Biochemist: The target is the 23S rRNA (uracil-5-)-methyltransferase RumB from Pasteurellaceae: MPITKLWDLFCGVGGFGLHCANGLQKQEQNVELTGIEISPSAILAAKMSAQKLALQNVTFQSLDAANFTLNGHKEKPDLVIVNPPRRGIGRELSEFLNRIRPHFILYSSCNAISMGKDLRYLTHYKPVKIQLFDMFPHTAHYEVLTLLESITK

The starting design is a 92-residue minibinder: LKIEYKVKNEEAKRKIKRIKLTPEEDEDGEEEYSLIVQFKSGQVILLAASDEDREAVLIKGNKKYVADEDEEIEEVEEILEEEGIIVKIRFR

Where do they meet?

Structural biologist: Binder strands cover the target's hydrophobic Ala112, Ile113, Ile130, Leu132 and Tyr142, with salt bridges to its Lys117, Arg120 and Asp134. All structures and binding effects here are computed, not measured, and may be mistaken. Residues numbered above 100 are the target's; the rest are the binder's unless I say otherwise.

Biochemist: Assess whether Ser34 to Asn damages binding.

Structural biologist: It does; predicted binding suffers. Ser34 grazes Ala112, Ile113 and Tyr142, while the mutant cannot be placed reliably. A larger polar group probably fits that patch poorly.

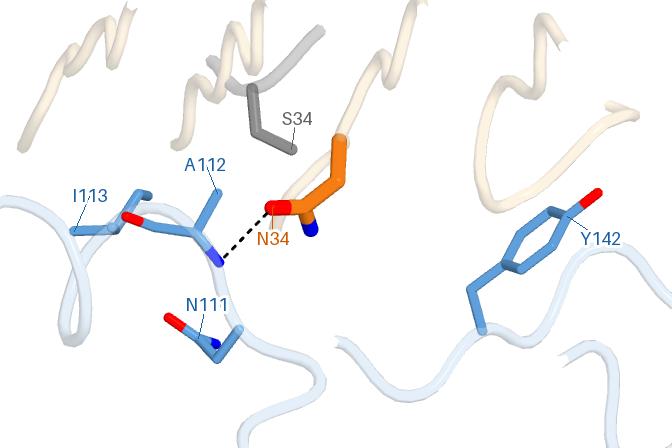
Ser34 to Asn near Ala112, Ile113 and Tyr142, with the old side chain gray, the new orange and target residues blue. In every panel, a dashed line is a polar contact in that particular model; the text follows the consensus of the predictions, so the two can differ.

Biochemist: Does Thr22 to Gln with Glu52 to Lys improve recognition?

Structural biologist: No, modelled recognition is about the same. The longer Gln22 reaches Tyr142, while loop position 52 loses its faint contact with Lys117. Neither is kept.

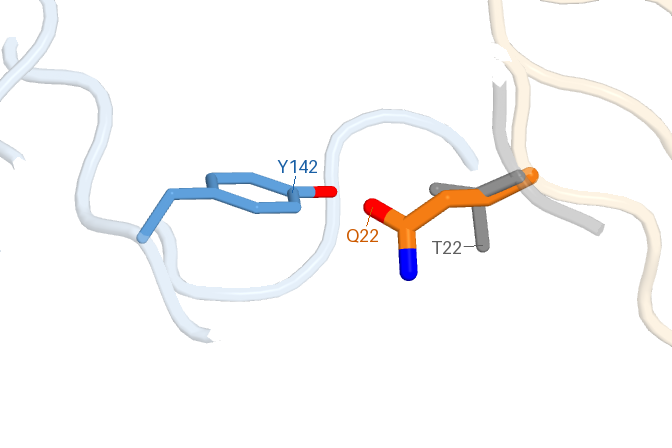
Thr22 to Gln beside Tyr142.

Biochemist: Is the Ala48 to Thr mutant a stronger or weaker binder?

Structural biologist: Neither; it is predicted to be on par, and is set aside. Threonine rests against Ala112 and Ile113, which alanine only brushes, but Lys20 loses its salt bridge to Asp134.

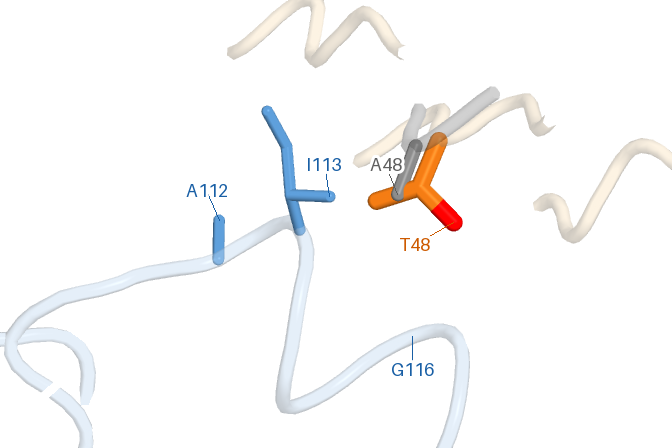
Ala48 to Thr near Ala112, Ile113 and Gly116.

Biochemist: Hypothetically, would Ser34 to Ala with Ser50 to Asp make binding worse or better?

Structural biologist: Better, by prediction, so this becomes the working design. Ala34 and Ile36 now settle against Ala112, and Asp50 against Lys117. Shedding a hydroxyl in a hydrophobic patch could help, as could placing an acid near lysine.

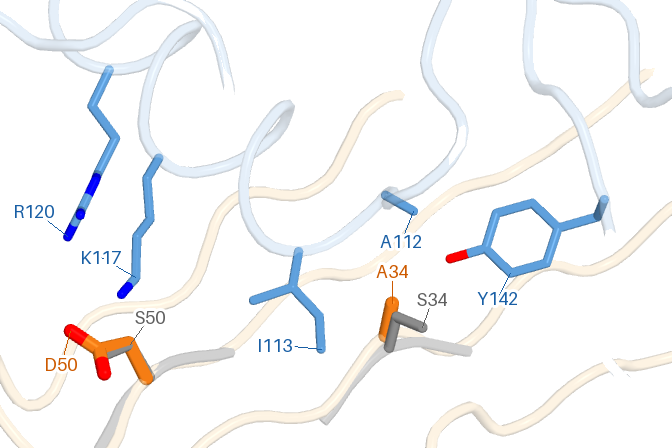
Ser34 to Ala and Ser50 to Asp, with Ala112, Lys117 and Arg120.

Biochemist: Assess whether Glu32 to Met with Val44 to Met harms binding.

Structural biologist: It does; computed binding weakens. Met32 keeps contact with Ile113 but cannot form glutamate's salt bridge to Lys117. Met44 reaches Val144, yet the binder shifts and Arg18 loses its bridge to Asp134.

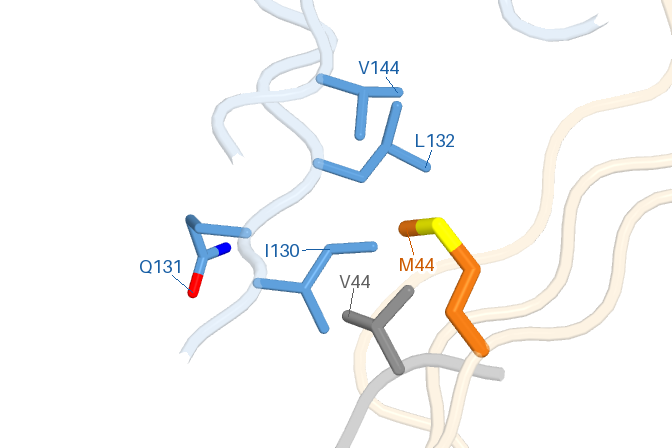
Val44 to Met near Ile130 and Val144.

Biochemist: Does Tyr33 to Val with Ala34 to Tyr improve recognition?

Structural biologist: No, predicted recognition worsens sharply, and no dependable binding arrangement emerges. Tyr33 only skims Ile113, whereas Ala34 sits against Ala112. I suspect a ring has no room at 34, though either mutation could be responsible.

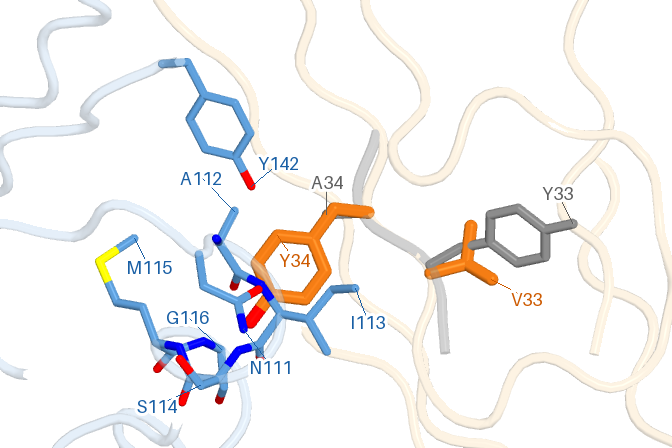
Ala34 to Tyr and Tyr33 to Val, overlaid on the earlier pose near Ala112, Ile113 and Tyr142.

Biochemist: Is the mutant with Glu32 to Leu and Val57 to Pro stronger or weaker than the working design?

Structural biologist: Far weaker in the prediction, with its placement uncertain. Leucine removes the charge that pairs with Lys117. Proline replaces a valine lying against Arg120 and, lacking a backbone NH, may disrupt that strand.

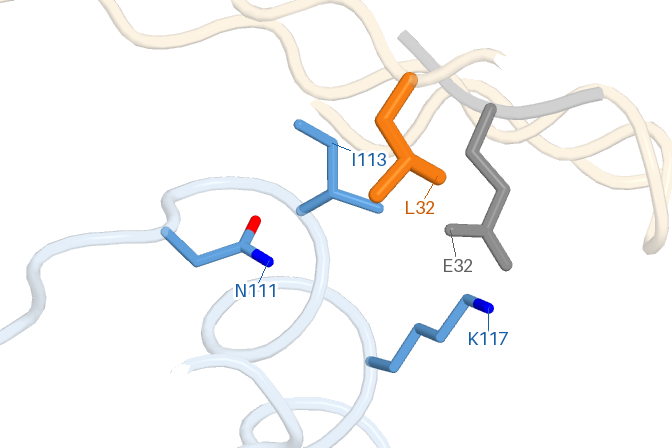
Glu32 to Leu near Ile113 and Lys117.

Biochemist: Would Ile36 to Val with Asp53 to Ile make binding worse or better?

Structural biologist: Much worse, as modelled, with no trustworthy pose. Valine shortens a side chain touching Ala112 and Tyr142, and isoleucine cannot replace Asp53's salt bridge to Arg120. Either loss could matter.

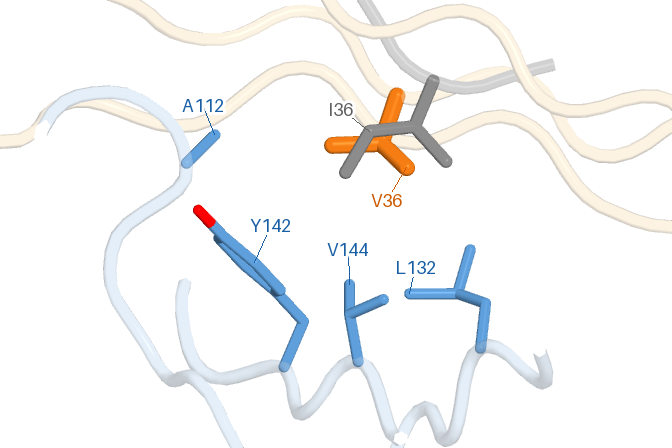
Ile36 to Val among Ala112, Leu132 and Tyr142.

Biochemist: Assess whether Lys20 to Ile damages binding.

Structural biologist: It doesn't; predicted binding improves, and Ile20 joins the working design. It trades the Asp134 salt bridge for packing against Leu132 and Tyr142. Covering those hydrophobic side chains seems worth more than the charge pair.

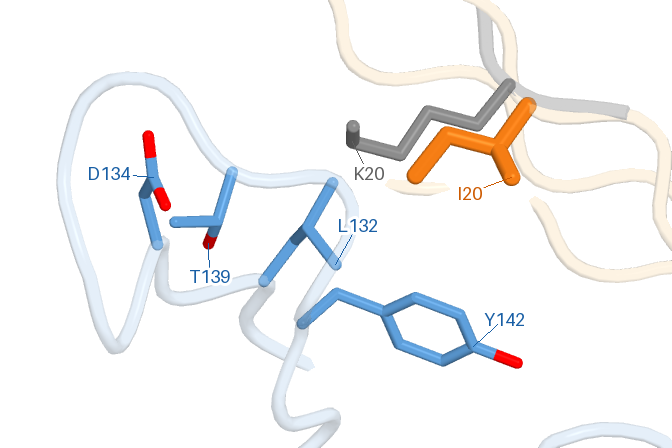
Lys20 to Ile near Leu132, Asp134 and Tyr142.

Biochemist: Does Glu55 to Tyr with Val57 to Gln improve recognition?

Structural biologist: No, computed recognition worsens. Tyr55 meets Gly116 and Leu119, and Gln57 touches Ile130 and hydrogen-bonds to Thr146. But both leave Arg120, giving up Glu55's salt bridge, and Ala34 loses its packing. The new contacts apparently don't compensate.

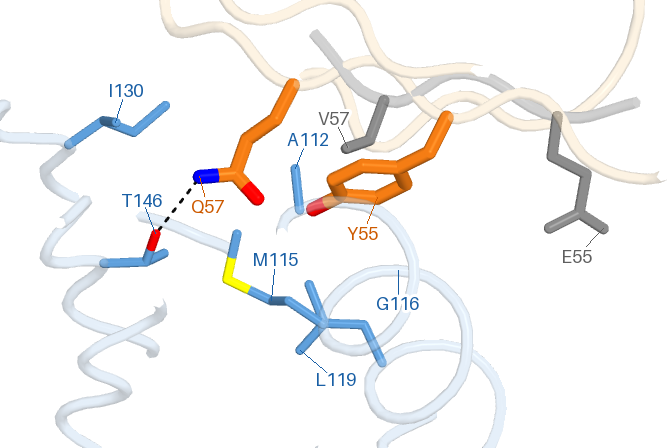
Val57 to Gln and Glu55 to Tyr near Gly116, Leu119, Ile130 and Thr146, with the old binder overlaid on the new pose.

Biochemist: Is the Lys64 to Gln mutant stronger or weaker?

Structural biologist: Far weaker, by prediction. Lysine's ammonium group hydrogen-bonds to the backbone of Leu119, Leu122 and Tyr125. Glutamine keeps only the Pro127 contact, probably because a shorter, neutral side chain cannot satisfy that cluster of carbonyls.

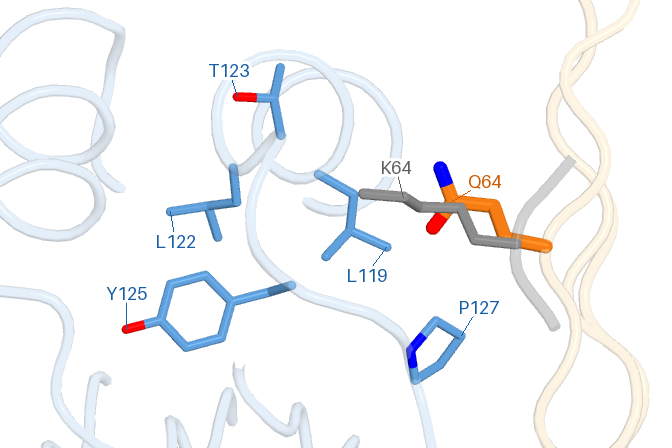
Lys64 to Gln near Leu119, Leu122, Tyr125 and Pro127.

Biochemist: Hypothetically, would Val44 to Ile with Lys63 to Val be worse or better?

Structural biologist: Worse for modelled binding. Ile44 keeps Ile130 and Gln131 and adds Leu132, while position 63 grazes Pro127 either way. The contacts don't explain the decline.

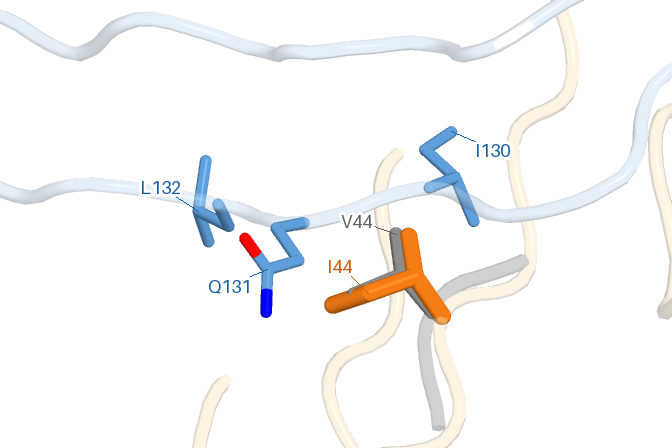
Val44 to Ile beside Ile130, Gln131 and Leu132.

Biochemist: Assess whether combining Thr22 to Gln and Ala48 to Thr damages binding.

Structural biologist: It doesn't; binding is expected to improve, and both are kept. Where the old residues make only glancing contact, Gln22 hydrogen-bonds to Asn111 and Tyr142, and Thr48 lies against Gly116. Glu24 also gains a salt bridge to the target's Arg86. Their earlier mutants show no gain, so the pairing or the changed background may matter.

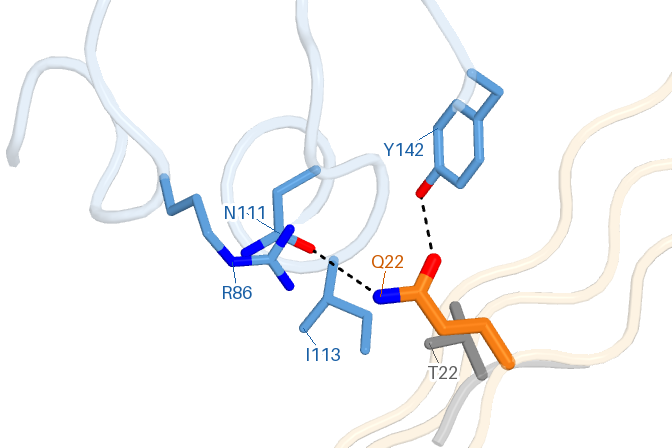
Thr22 to Gln near the target's Arg86, Asn111 and Tyr142.

Biochemist: Does Pro23 to Lys with Glu78 to Lys improve recognition?

Structural biologist: Yes, predicted recognition improves, and both enter the working design. Neither strand position 23 nor helix position 78 holds a target contact, before or after. Ile36 regains Ala112, so the effect may be indirect.

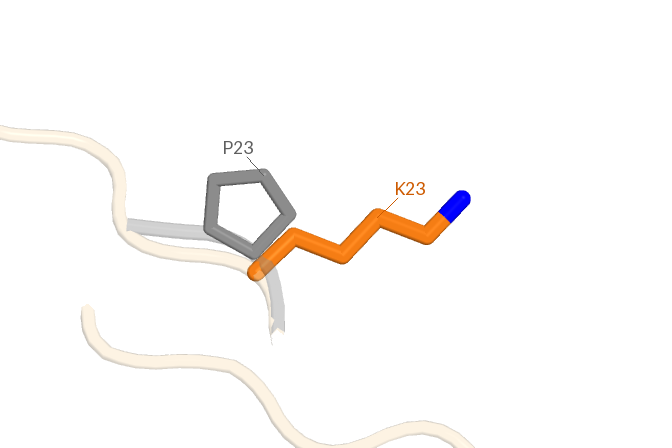
Pro23 to Lys, with no target residue close enough to draw.

Biochemist: Is the mutant with Ala12 to Glu and Gln38 to Lys stronger or weaker?

Structural biologist: Neither; computed binding is about level, so the working design stands. Helix position 12 makes no lasting target contact, and Lys38 reproduces glutamine's packing and backbone hydrogen bond with Leu132.

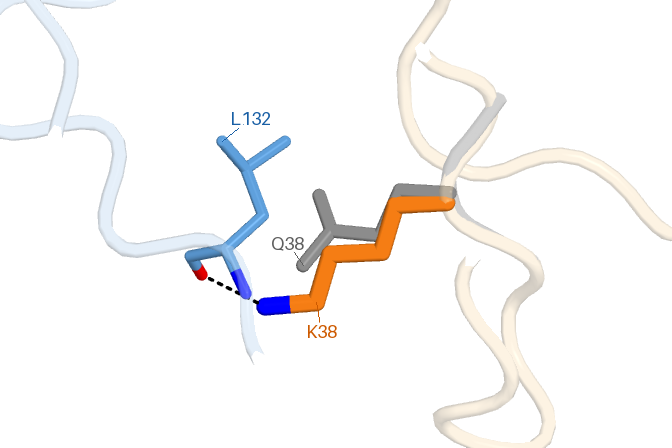
Gln38 to Lys beside Leu132.

Biochemist: Would Leu46 to Tyr with Asp53 to Glu make binding worse or better?

Structural biologist: Far worse, as predicted. Leu46 rests on Ala112; tyrosine adds Met115, Ile130 and hydrogen bonds to the backbone of Ala112 and Gly116. However, position 53 loses its Arg120 salt bridge, and Gln22, Ile36 and Asp50 lose packing. The ring may crowd its neighbours, or the longer acid may be misaligned.

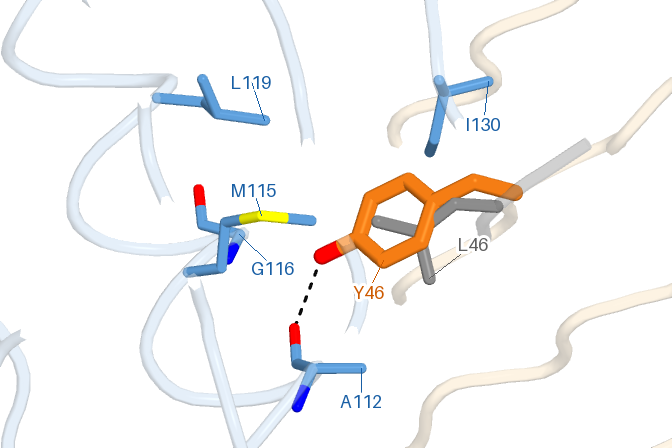
Leu46 to Tyr among Ala112, Met115, Gly116 and Ile130.

Biochemist: Assess whether Ile36 to Leu with Val44 to Tyr harms binding.

Structural biologist: It does; modelled binding suffers badly. Tyr44 adds hydrogen bonds to Gln131 and the Leu132 backbone, but position 36 loses Ala112 and Tyr142, and Gln38 stops packing against Leu132. Leucine's different branching or tyrosine's bulk could be the cause.

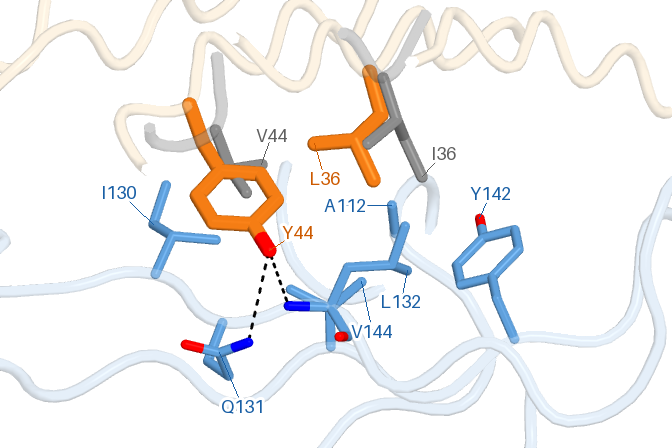
Val44 to Tyr and Ile36 to Leu near Ala112, Gln131, Leu132 and Tyr142.

Biochemist: Which design comes out best overall?

Structural biologist: The one carrying Ile20, Gln22, Lys23, Ala34, Thr48, Asp50 and Lys78. It is predicted to bind far better than the start, with a confidently modelled interface: LKIEYKVKNEEAKRKIKRIILQKEEDEDGEEEYALIVQFKSGQVILLTADDEDREAVLIKGNKKYVADEDEEIEEVEKILEEEGIIVKIRFR

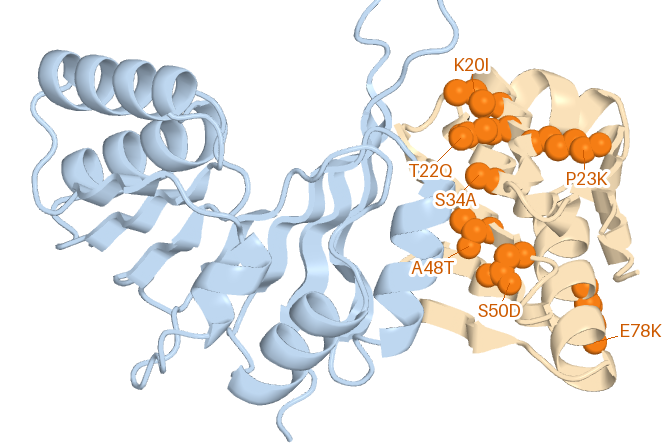
The final complex, with the target pale blue, the binder pale orange and side chains that differ from the start as orange spheres.

Biochemist: So what does this target want from a binder?

Structural biologist: The predictions favor a closely fitted hydrophobic centre: small Ala34 against Ala112 and Ile113, Ile20 and Ile36 over Leu132 and Tyr142, Leu46 on Ala112, and Val44 and Ile59 on Ile130. Around it, they favor Lys64 bonding to the target backbone, Gln22 reaching Asn111 and Tyr142, and a hydrogen-bonding side chain at 38. Charges complete the rim: Glu32 faces Lys117, acids at 50, 53 and 55 surround Arg120, Arg18 meets Asp134, and Glu24 meets the target's Arg86.

They disfavor glutamine at 64 and asparagine at 34. Less certainly, since those mutations come in pairs, they disfavor enlarging 34, 44 or 46, reshaping Ile36, putting proline at 57, and removing the acids at 32, 53 or 55. New contacts tend not to pay when they displace established ones.